The target is an Asp23/Gls24 family envelope stress response protein from Pseudonocardiaceae.

Target sequence: MTTALPALVDRGRTTVADRVVSRVAQAAAAEDQDVVSAKTNARVNGTTTALEVRVGLRYPAPVGTATERLRGHLIERVEHLTGMSVSQVDISVTALTTDRKEHRRVQ

Starting nanobody binder, numbered sequentially rather than by an antibody scheme: QVQLVESGGALVQPGGSLRLSCAASGRFFSILAVRWYRQAPGKEREWVAYINGISGEILYEDSVKGRFTISRDDARNTVYLQMNSLKPEDTAVYYCAAMIEEDGTVRQYWGQGTQVTVSS

The two are predicted to dock like this:
Amino acid sequence: MTTALPALVDRGRTTVADRVVSRVAQAAAAEDQDVVSAKTNARVNGTTTALEVRVGLRYPAPVGTATERLRGHLIERVEHLTGMSVSQVDISVTALTTDRKEHRRVQ
Amino acid sequence: QVQLVESGGALVQPGGSLRLSCAASGRFFSILAVRWYRQAPGKEREWVAYINGISGEILYEDSVKGRFTISRDDARNTVYLQMNSLKPEDTAVYYCAAMIEEDGTVRQYWGQGTQVTVSS
């Protein structure tokens, strides 16, 4: 019968395309001056991709404005560099970080 | 663990030149972006220059365009800021900040800073 559907085989695994798009998105997030950390996951489906991004932002970045700017930046950069259509960008702000901590760590 | 170390700050005359270095050391996959900032006493830190580690895109703050040049040496994991035609208003502590990829996560690292003084 239907013993092995390609979609079922693909369920729950990271593909090469997912990894490539995720790396493009991570590089794009690093271009934003308010981003101090980022972890990006991408899911590619045909010619479309969805992005999930967990970011730390520099305090005192205005979070609403920073995340909307980052969303637009990610869409533009990923579509330009990969040729894919970005269907969704989910941004989670996981931290607000001051530069003073990193400044003090240097000895 | 990743460290950034700036060097090259000095006392110079107006019109003089300096080259600052920002060297990254430790275990990491790649440097994705580097920014130079500066902070004069009693002022807020301000952005000076940017270089993209992937595309090579370079941007400058308006007051330093034509005088400052940012560049990379990937073999040494070092970014340079060449500062020419220095003015008293360039006096500041200069910091580099780098977005560095480690095992699938990108994090920002800062150097300790290097003092540049342009005496008038």

Nothing here is measured in a lab: every structure and every outcome is a computed prediction.

Problem: Which is predicted to bind more strongly, the starting binder or a mutant with Met99 to Leu and Arg107 to Val?

Solution: The starting binder, by far, so it remains the incumbent, the best design to date. Its CDR3 residue Met99 rests against target Ala30, Val35 and Val36, while its Arg107 only grazes target Val36 and Ser37. The mutant cannot be placed reliably on the target. Branched leucine may fit that nonpolar patch less well than flexible methionine, but either mutation could be responsible.

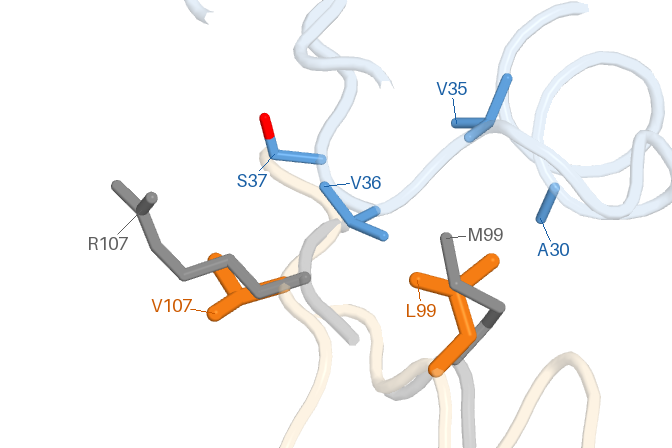
Met99 to Leu and Arg107 to Val, with old side chains gray, new ones orange, and target Ala30, Val35, Val36 and Ser37 blue. In every panel, a dashed line is a polar contact in that particular model; the text follows the consensus of the predictions, so the two can differ.

Problem: What is the verdict on Glu101 to Tyr with Gln108 to Met?

Solution: Strongly detrimental, by prediction. In CDR3, Glu101 forms a salt bridge with target Arg23 and a hydrogen bond with target Gln26. Binder Gln108 lies against target Val36, their backbones hydrogen bonded. No dependable binding mode emerges for the mutant. Losing the negative charge is a plausible cost, though the two mutations are not separated.

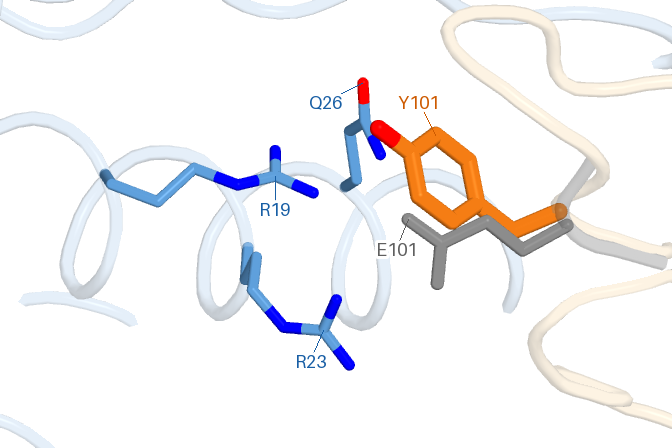
Glu101 to Tyr, overlaid on the incumbent's pose, with target Arg19, Arg23 and Gln26.

Problem: For Gly53 to Ile, in which direction does predicted binding move, if at all?

Solution: Steeply downward. Gly53 in CDR2 has no lasting contact with the target, and the mutant's placement is uncertain, so contacts do not explain the drop. Glycine allows backbone shapes that isoleucine resists, and the loop may need one.

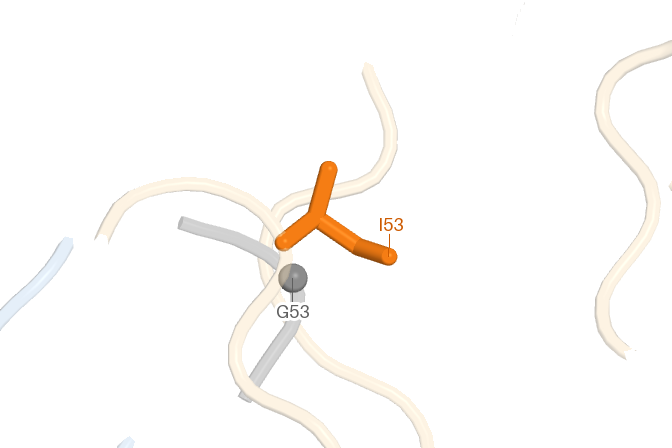
Gly53 to Ile, with no target residue near enough to draw.

Problem: Does Tyr50 to Leu with Gly104 to Arg improve binding?

Solution: No, predicted binding is worse. In CDR2, Leu50 sits against target Glu31, which the tyrosine only brushed. In CDR3, Arg104 skims target Gln26 and Lys39 and lacks glycine's backbone hydrogen bond to that glutamine. Binder Leu32 also leaves target Ala30, and new contacts with target Arg23, Ala27 and Leu81 do not make up the difference. A positive charge near the target's lysine may contribute.

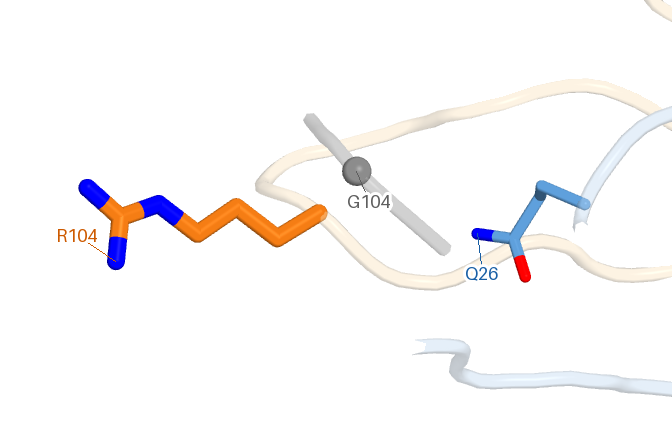
Gly104 to Arg, with target Gln26.

Problem: How does Leu32 to Tyr with Ser55 to Asn change affinity?

Solution: It is predicted to raise it, and this mutant becomes the incumbent. In CDR1, Leu32 touched target Ala30, whereas Tyr32 spreads across Gln26, Ala27 and Ala30 of the target helix. In CDR2, Asn55 lightly meets target Glu31 and Arg77, where serine made no consistent contact. Binder Glu101 loses its hydrogen bond to target Gln26. A broad ring covering small alanines probably helps, although its share is not isolated.

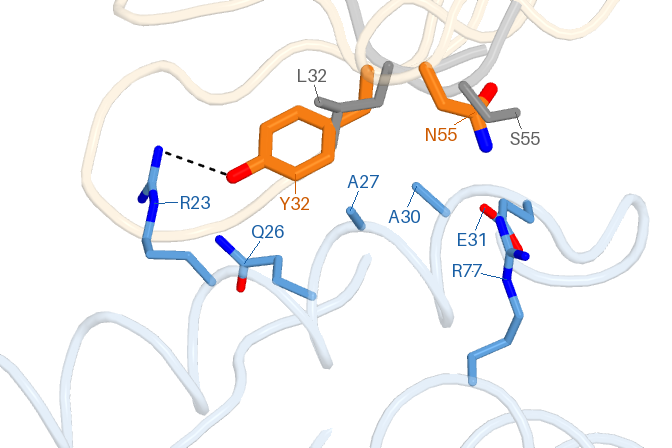
Leu32 to Tyr and Ser55 to Asn, with target Gln26, Ala27, Ala30, Glu31 and Arg77.

Problem: Rank Arg35 to His with Asn52 to Trp against the incumbent: which binds more strongly?

Solution: The incumbent, by a wide predicted margin. Both original residues hydrogen bond to target Glu31, with Arg35 in CDR1 reaching its backbone and also leaning on target Gln33. The mutant has no trustworthy pose. Histidine may be too short to replace the arginine, and tryptophan too bulky for the asparagine's place in CDR2.

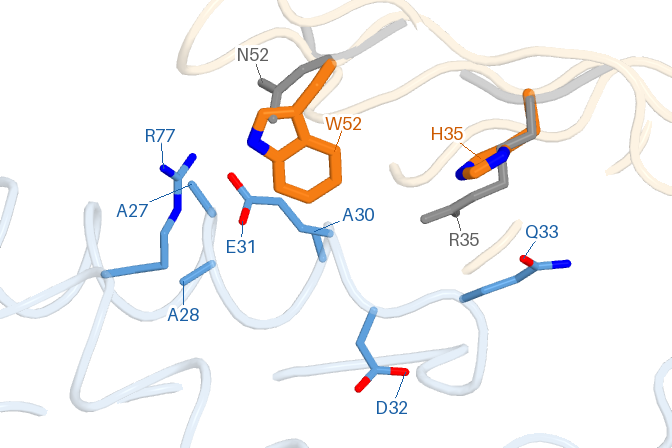
Arg35 to His and Asn52 to Trp, overlaid on the incumbent's pose, with target Ala30, Glu31, Asp32 and Gln33.

Problem: What is the verdict on Ala33 to Met with Arg35 to Gln?

Solution: Highly detrimental to predicted binding. Binder Ala33 just reaches target Ala30, so methionine might crowd that spot. Glutamine at binder position 35 can still donate hydrogen bonds, but lacks arginine's reach and charge. The modelled complex is too uncertain to confirm either idea.

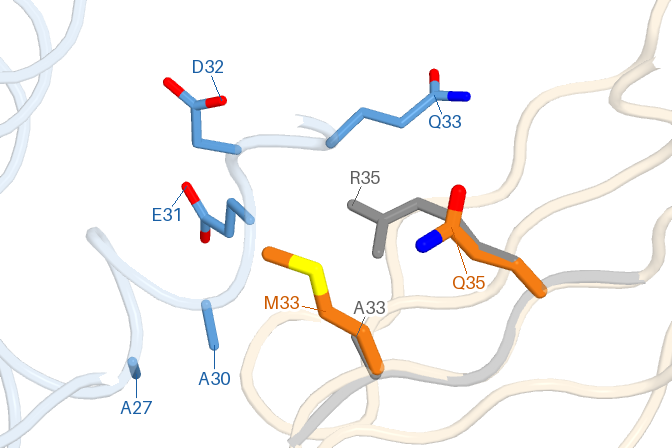
Ala33 to Met and Arg35 to Gln, overlaid on the incumbent's pose, with target Ala30, Glu31, Asp32 and Gln33.

Problem: For Tyr32 to Met with Ile54 to Asn, which way does predicted binding move, if at all?

Solution: Downward. Binder Met32 keeps contact with target Ala27 but gives up target Gln26 and Ala30. Position 54 in CDR2 only grazes target Ala27, before and after. Reduced coverage of the helix seems the likelier cause, though the CDR2 mutation may also matter.

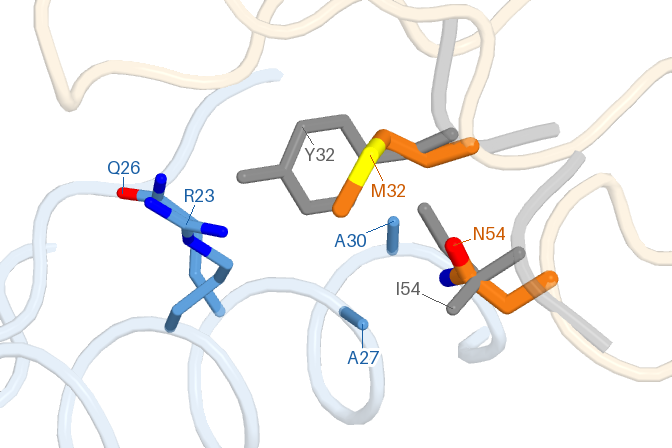
Tyr32 to Met and Ile54 to Asn, with target Arg23, Gln26, Ala27 and Ala30.

Problem: Does Arg35 to Leu improve binding?

Solution: No, binding is predicted to be far worse. Leucine's side chain cannot hydrogen bond to the backbone of target Glu31, and the mutant finds no convincing placement. This single mutation shows that binder Arg35 matters in its own right, probably as a long, positive hydrogen bond donor beside an acidic stretch of the target.

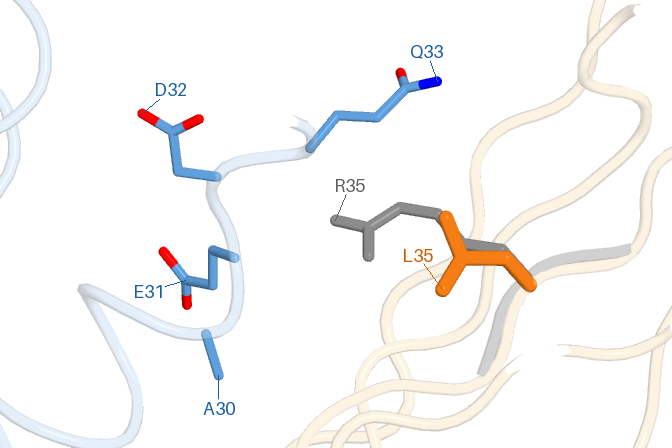
Arg35 to Leu, overlaid on the incumbent's pose, with target Ala30, Glu31, Asp32 and Gln33.

Problem: How does Thr105 to Ala change affinity?

Solution: It is predicted to lower it sharply. This CDR3 position rests against target Lys39 with either side chain, so the contacts do not account for the loss. Threonine branches at its beta carbon and favors an extended backbone, which may help the loop line up with the target's strand.

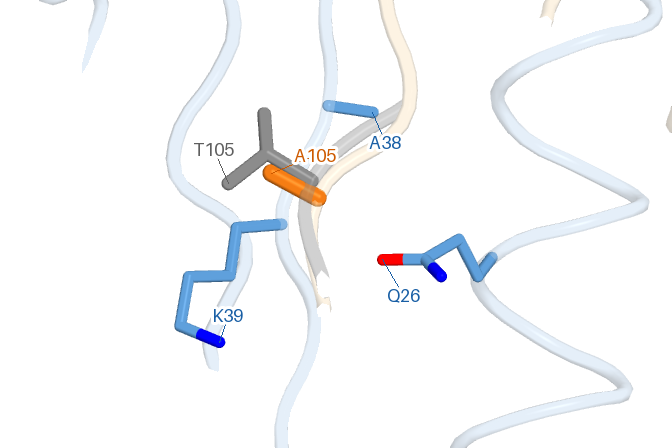
Thr105 to Ala, with target Gln26, Ala38 and Lys39.

Problem: Rank Thr105 to Gln against the incumbent: which binds more strongly?

Solution: The incumbent is predicted to be stronger, though the gap is smaller than with alanine. Contact with target Lys39 again persists, leaving the result unexplained. Neither replacement is beta-branched, which fits a role for threonine in shaping the loop.

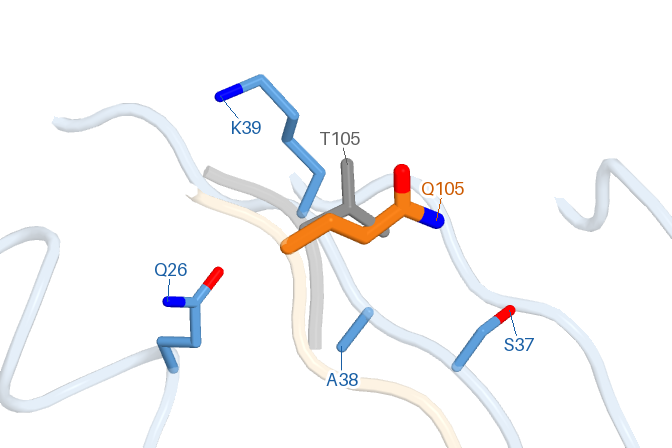
Thr105 to Gln, with target Gln26, Ser37, Ala38 and Lys39.

Problem: What is the verdict on Val106 to Thr?

Solution: Strongly detrimental in the prediction. Val106 in CDR3 nestles against target Gln26 and pairs its backbone with that of target Ala38. Threonine keeps both contacts and adds a hydrogen bond to the glutamine. Since the two side chains are nearly the same shape, polarity is the suspect: taking a hydroxyl out of water may cost more than the new bond repays.

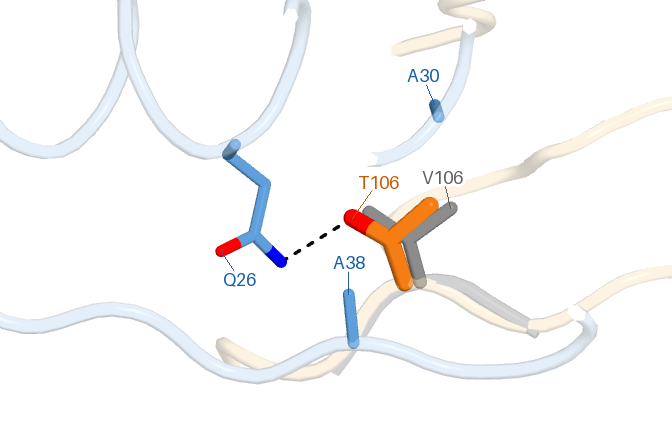
Val106 to Thr, with target Gln26, Ala30 and Ala38.

Problem: For Val106 to Asp, what is the direction of any change in predicted binding?

Solution: Far downward. Valine's contacts with target Gln26 and Ala38 give way to a complex that cannot be modelled with confidence. A charge is even harder to bury than a hydroxyl, so this too suggests a site suited to a nonpolar side chain.

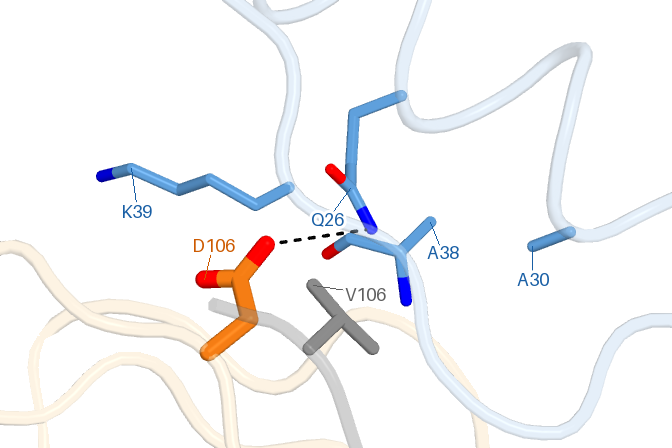
Val106 to Asp, with target Gln26, Ala30, Ala38 and Lys39.

Problem: Does Val106 to Tyr improve binding?

Solution: No, it is expected to bind much worse. The mutant has no well-defined position on the target. Valine sits between the target's helix at Gln26 and its strand at Ala38, a space that may be too tight for an aromatic ring.

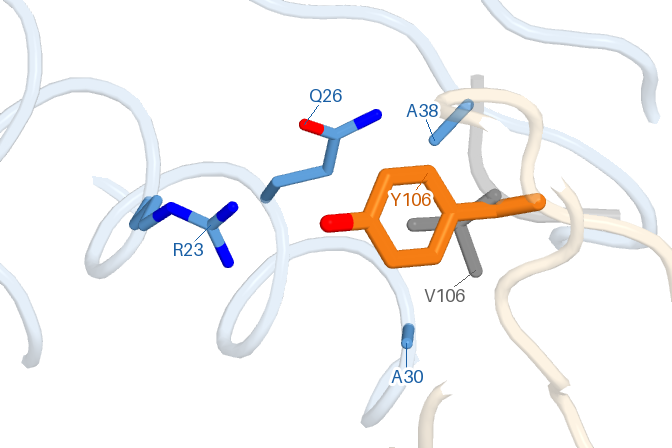
Val106 to Tyr, with target Arg23, Gln26, Ala30 and Ala38.

Problem: How does Asn52 to Phe with Met99 to Ile change affinity?

Solution: Predicted affinity falls greatly. Phenylalanine cannot make asparagine's hydrogen bond to target Glu31, and isoleucine may not mold to target Ala30, Val35 and Val36 as methionine does. With two mutations and an unreliable pose, the blame cannot be divided.

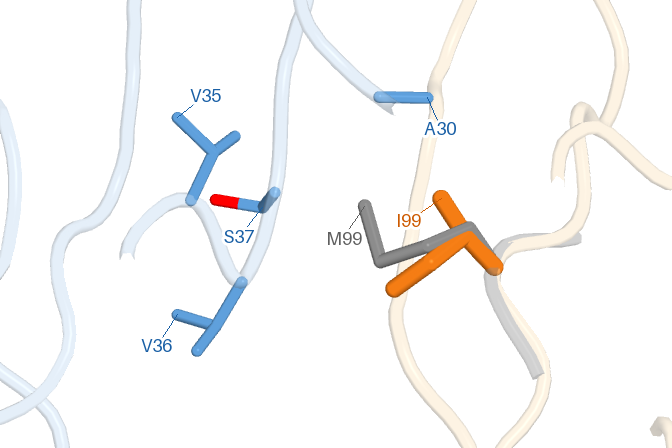
Met99 to Ile, overlaid on the incumbent's pose, with target Ala30, Val35, Val36 and Ser37.

Problem: Rank Tyr50 to Ile with Arg107 to Ala against the incumbent: which binds more strongly?

Solution: The incumbent is predicted to be far stronger. Binder Ile50 makes fuller contact with target Glu31 than tyrosine did, while Ala107, like arginine, only skims target Val36 and Ser37. Elsewhere, binder Arg35 leaves target Glu31 and Gln33 to bond with the backbones of target Ala30 and Asp32, and binder Ala33 replaces Tyr32 against target Ala30. The damage may therefore come indirectly, through rearranged neighbors.

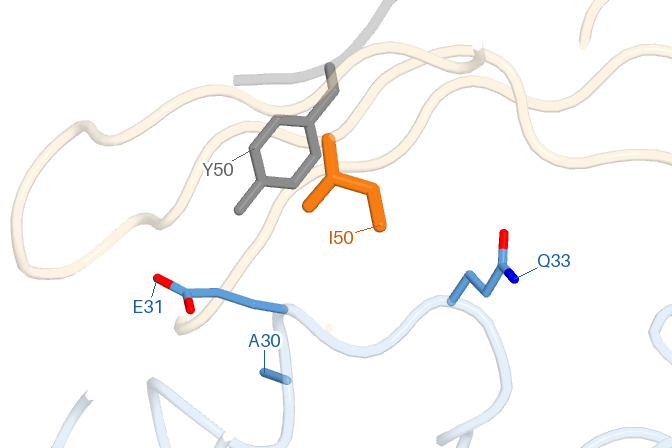
Tyr50 to Ile, with target Ala30, Glu31 and Gln33.

Problem: What is the verdict on Gly104 to Asp?

Solution: Beneficial, by prediction, and the mutation is carried forward in a new incumbent. In the previous one, Gly104 only brushes target Gln26 and Lys39. Asp104 hydrogen bonds through its backbone to the glutamine and settles against the lysine, while binder Val106 gains packing with target Ala38. A negative charge probably suits the lysine's surroundings, consistent with the poorer mutant carrying arginine here, though no salt bridge is modelled.

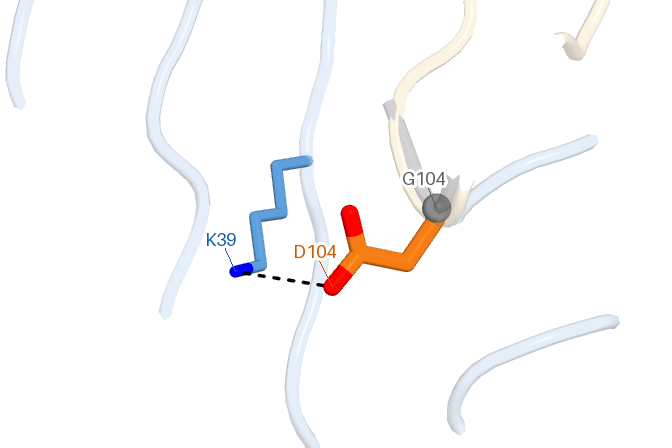
Gly104 to Asp, with target Lys39.

Problem: For Val106 to Ile with Gln108 to Phe, which way does predicted binding move, if at all?

Solution: Sharply downward. Both CDR3 positions pair their backbones with the target strand, at Ala38 and Val36 respectively, and the mutant cannot be positioned with any certainty. Extra bulk may disturb that pairing, but isoleucine is not tested alone.

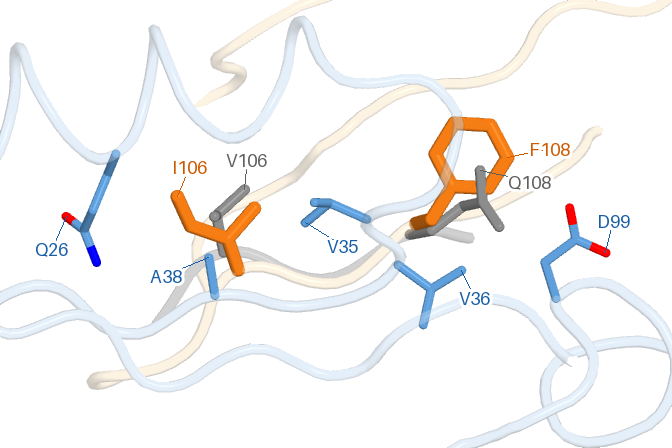
Val106 to Ile and Gln108 to Phe, with target Gln26, Val35, Val36, Ala38 and Asp99.

Problem: Does Asn55 to Tyr with Val106 to Ala improve binding?

Solution: No, predicted binding is far weaker. Binder Tyr55 gains contact with target Ala27, but Ala106 no longer holds the target, and the pose shifts. Binder Tyr32 leaves target Ala30, binder Met99 leaves target Val35, and binder Asp104 loses its bond to target Gln26. Alanine may be too small to anchor CDR3, although the tyrosine could also drive the shift.

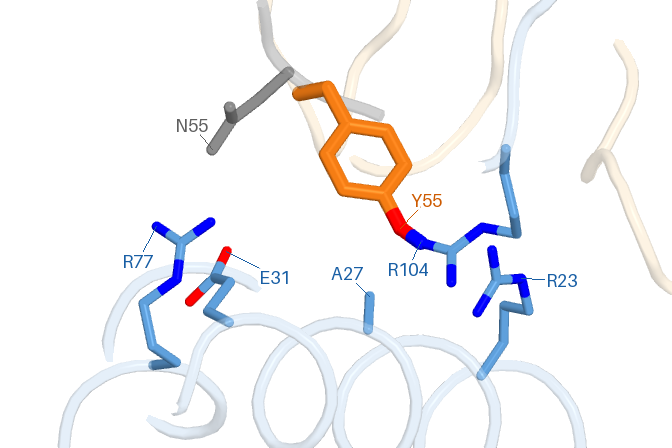
Asn55 to Tyr, with target Arg23, Ala27, Glu31 and Arg77.

The best design overall carries Leu32 to Tyr, Ser55 to Asn and Gly104 to Asp, and is predicted to bind far better than the starting binder, with a confidently modelled interface.

Final sequence: QVQLVESGGALVQPGGSLRLSCAASGRFFSIYAVRWYRQAPGKEREWVAYINGINGEILYEDSVKGRFTISRDDARNTVYLQMNSLKPEDTAVYYCAAMIEEDDTVRQYWGQGTQVTVSS

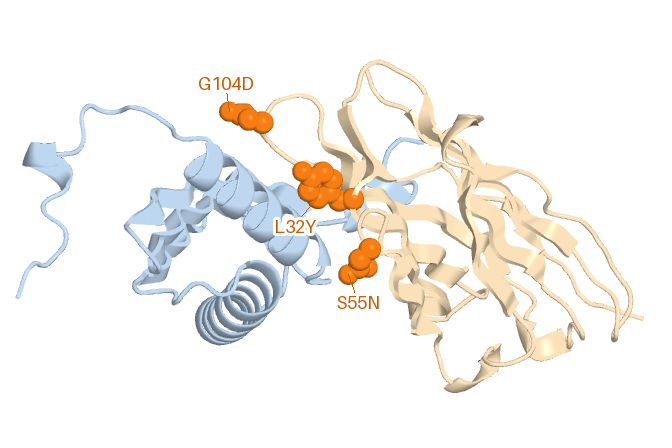
The whole final complex, with the target pale blue, the binder pale orange and the side chains that differ from the start as orange spheres.

The predictions favor a binder that grips both the target's helix from Gln26 to Glu31 and its strand from Val36 to Lys39. On the helix, they favor a broad aromatic side chain at binder position 32, with binder Arg35 and Asn52 hydrogen bonding to target Glu31. Flexible, nonpolar Met99 in the binder spans helix and strand. Along the strand, they favor backbone pairing by binder Val106 and Gln108, with threonine at 105 and a small acidic residue at 104 beside target Lys39. The final model also has salt bridges from binder Arg45 to target Asp99 and binder Glu57 to target Arg77, which no mutant tests.

The clearest things to avoid, each shown by a single mutation in the binder, are polar or aromatic replacements for Val106, leucine for Arg35, alanine or glutamine for Thr105, and isoleucine for Gly53. Keeping binder Tyr50, Asn52, Met99, Glu101, Arg107 and Gln108 also looks prudent, though that evidence comes only from paired mutations. In these predictions, an added contact does not by itself make a better binder.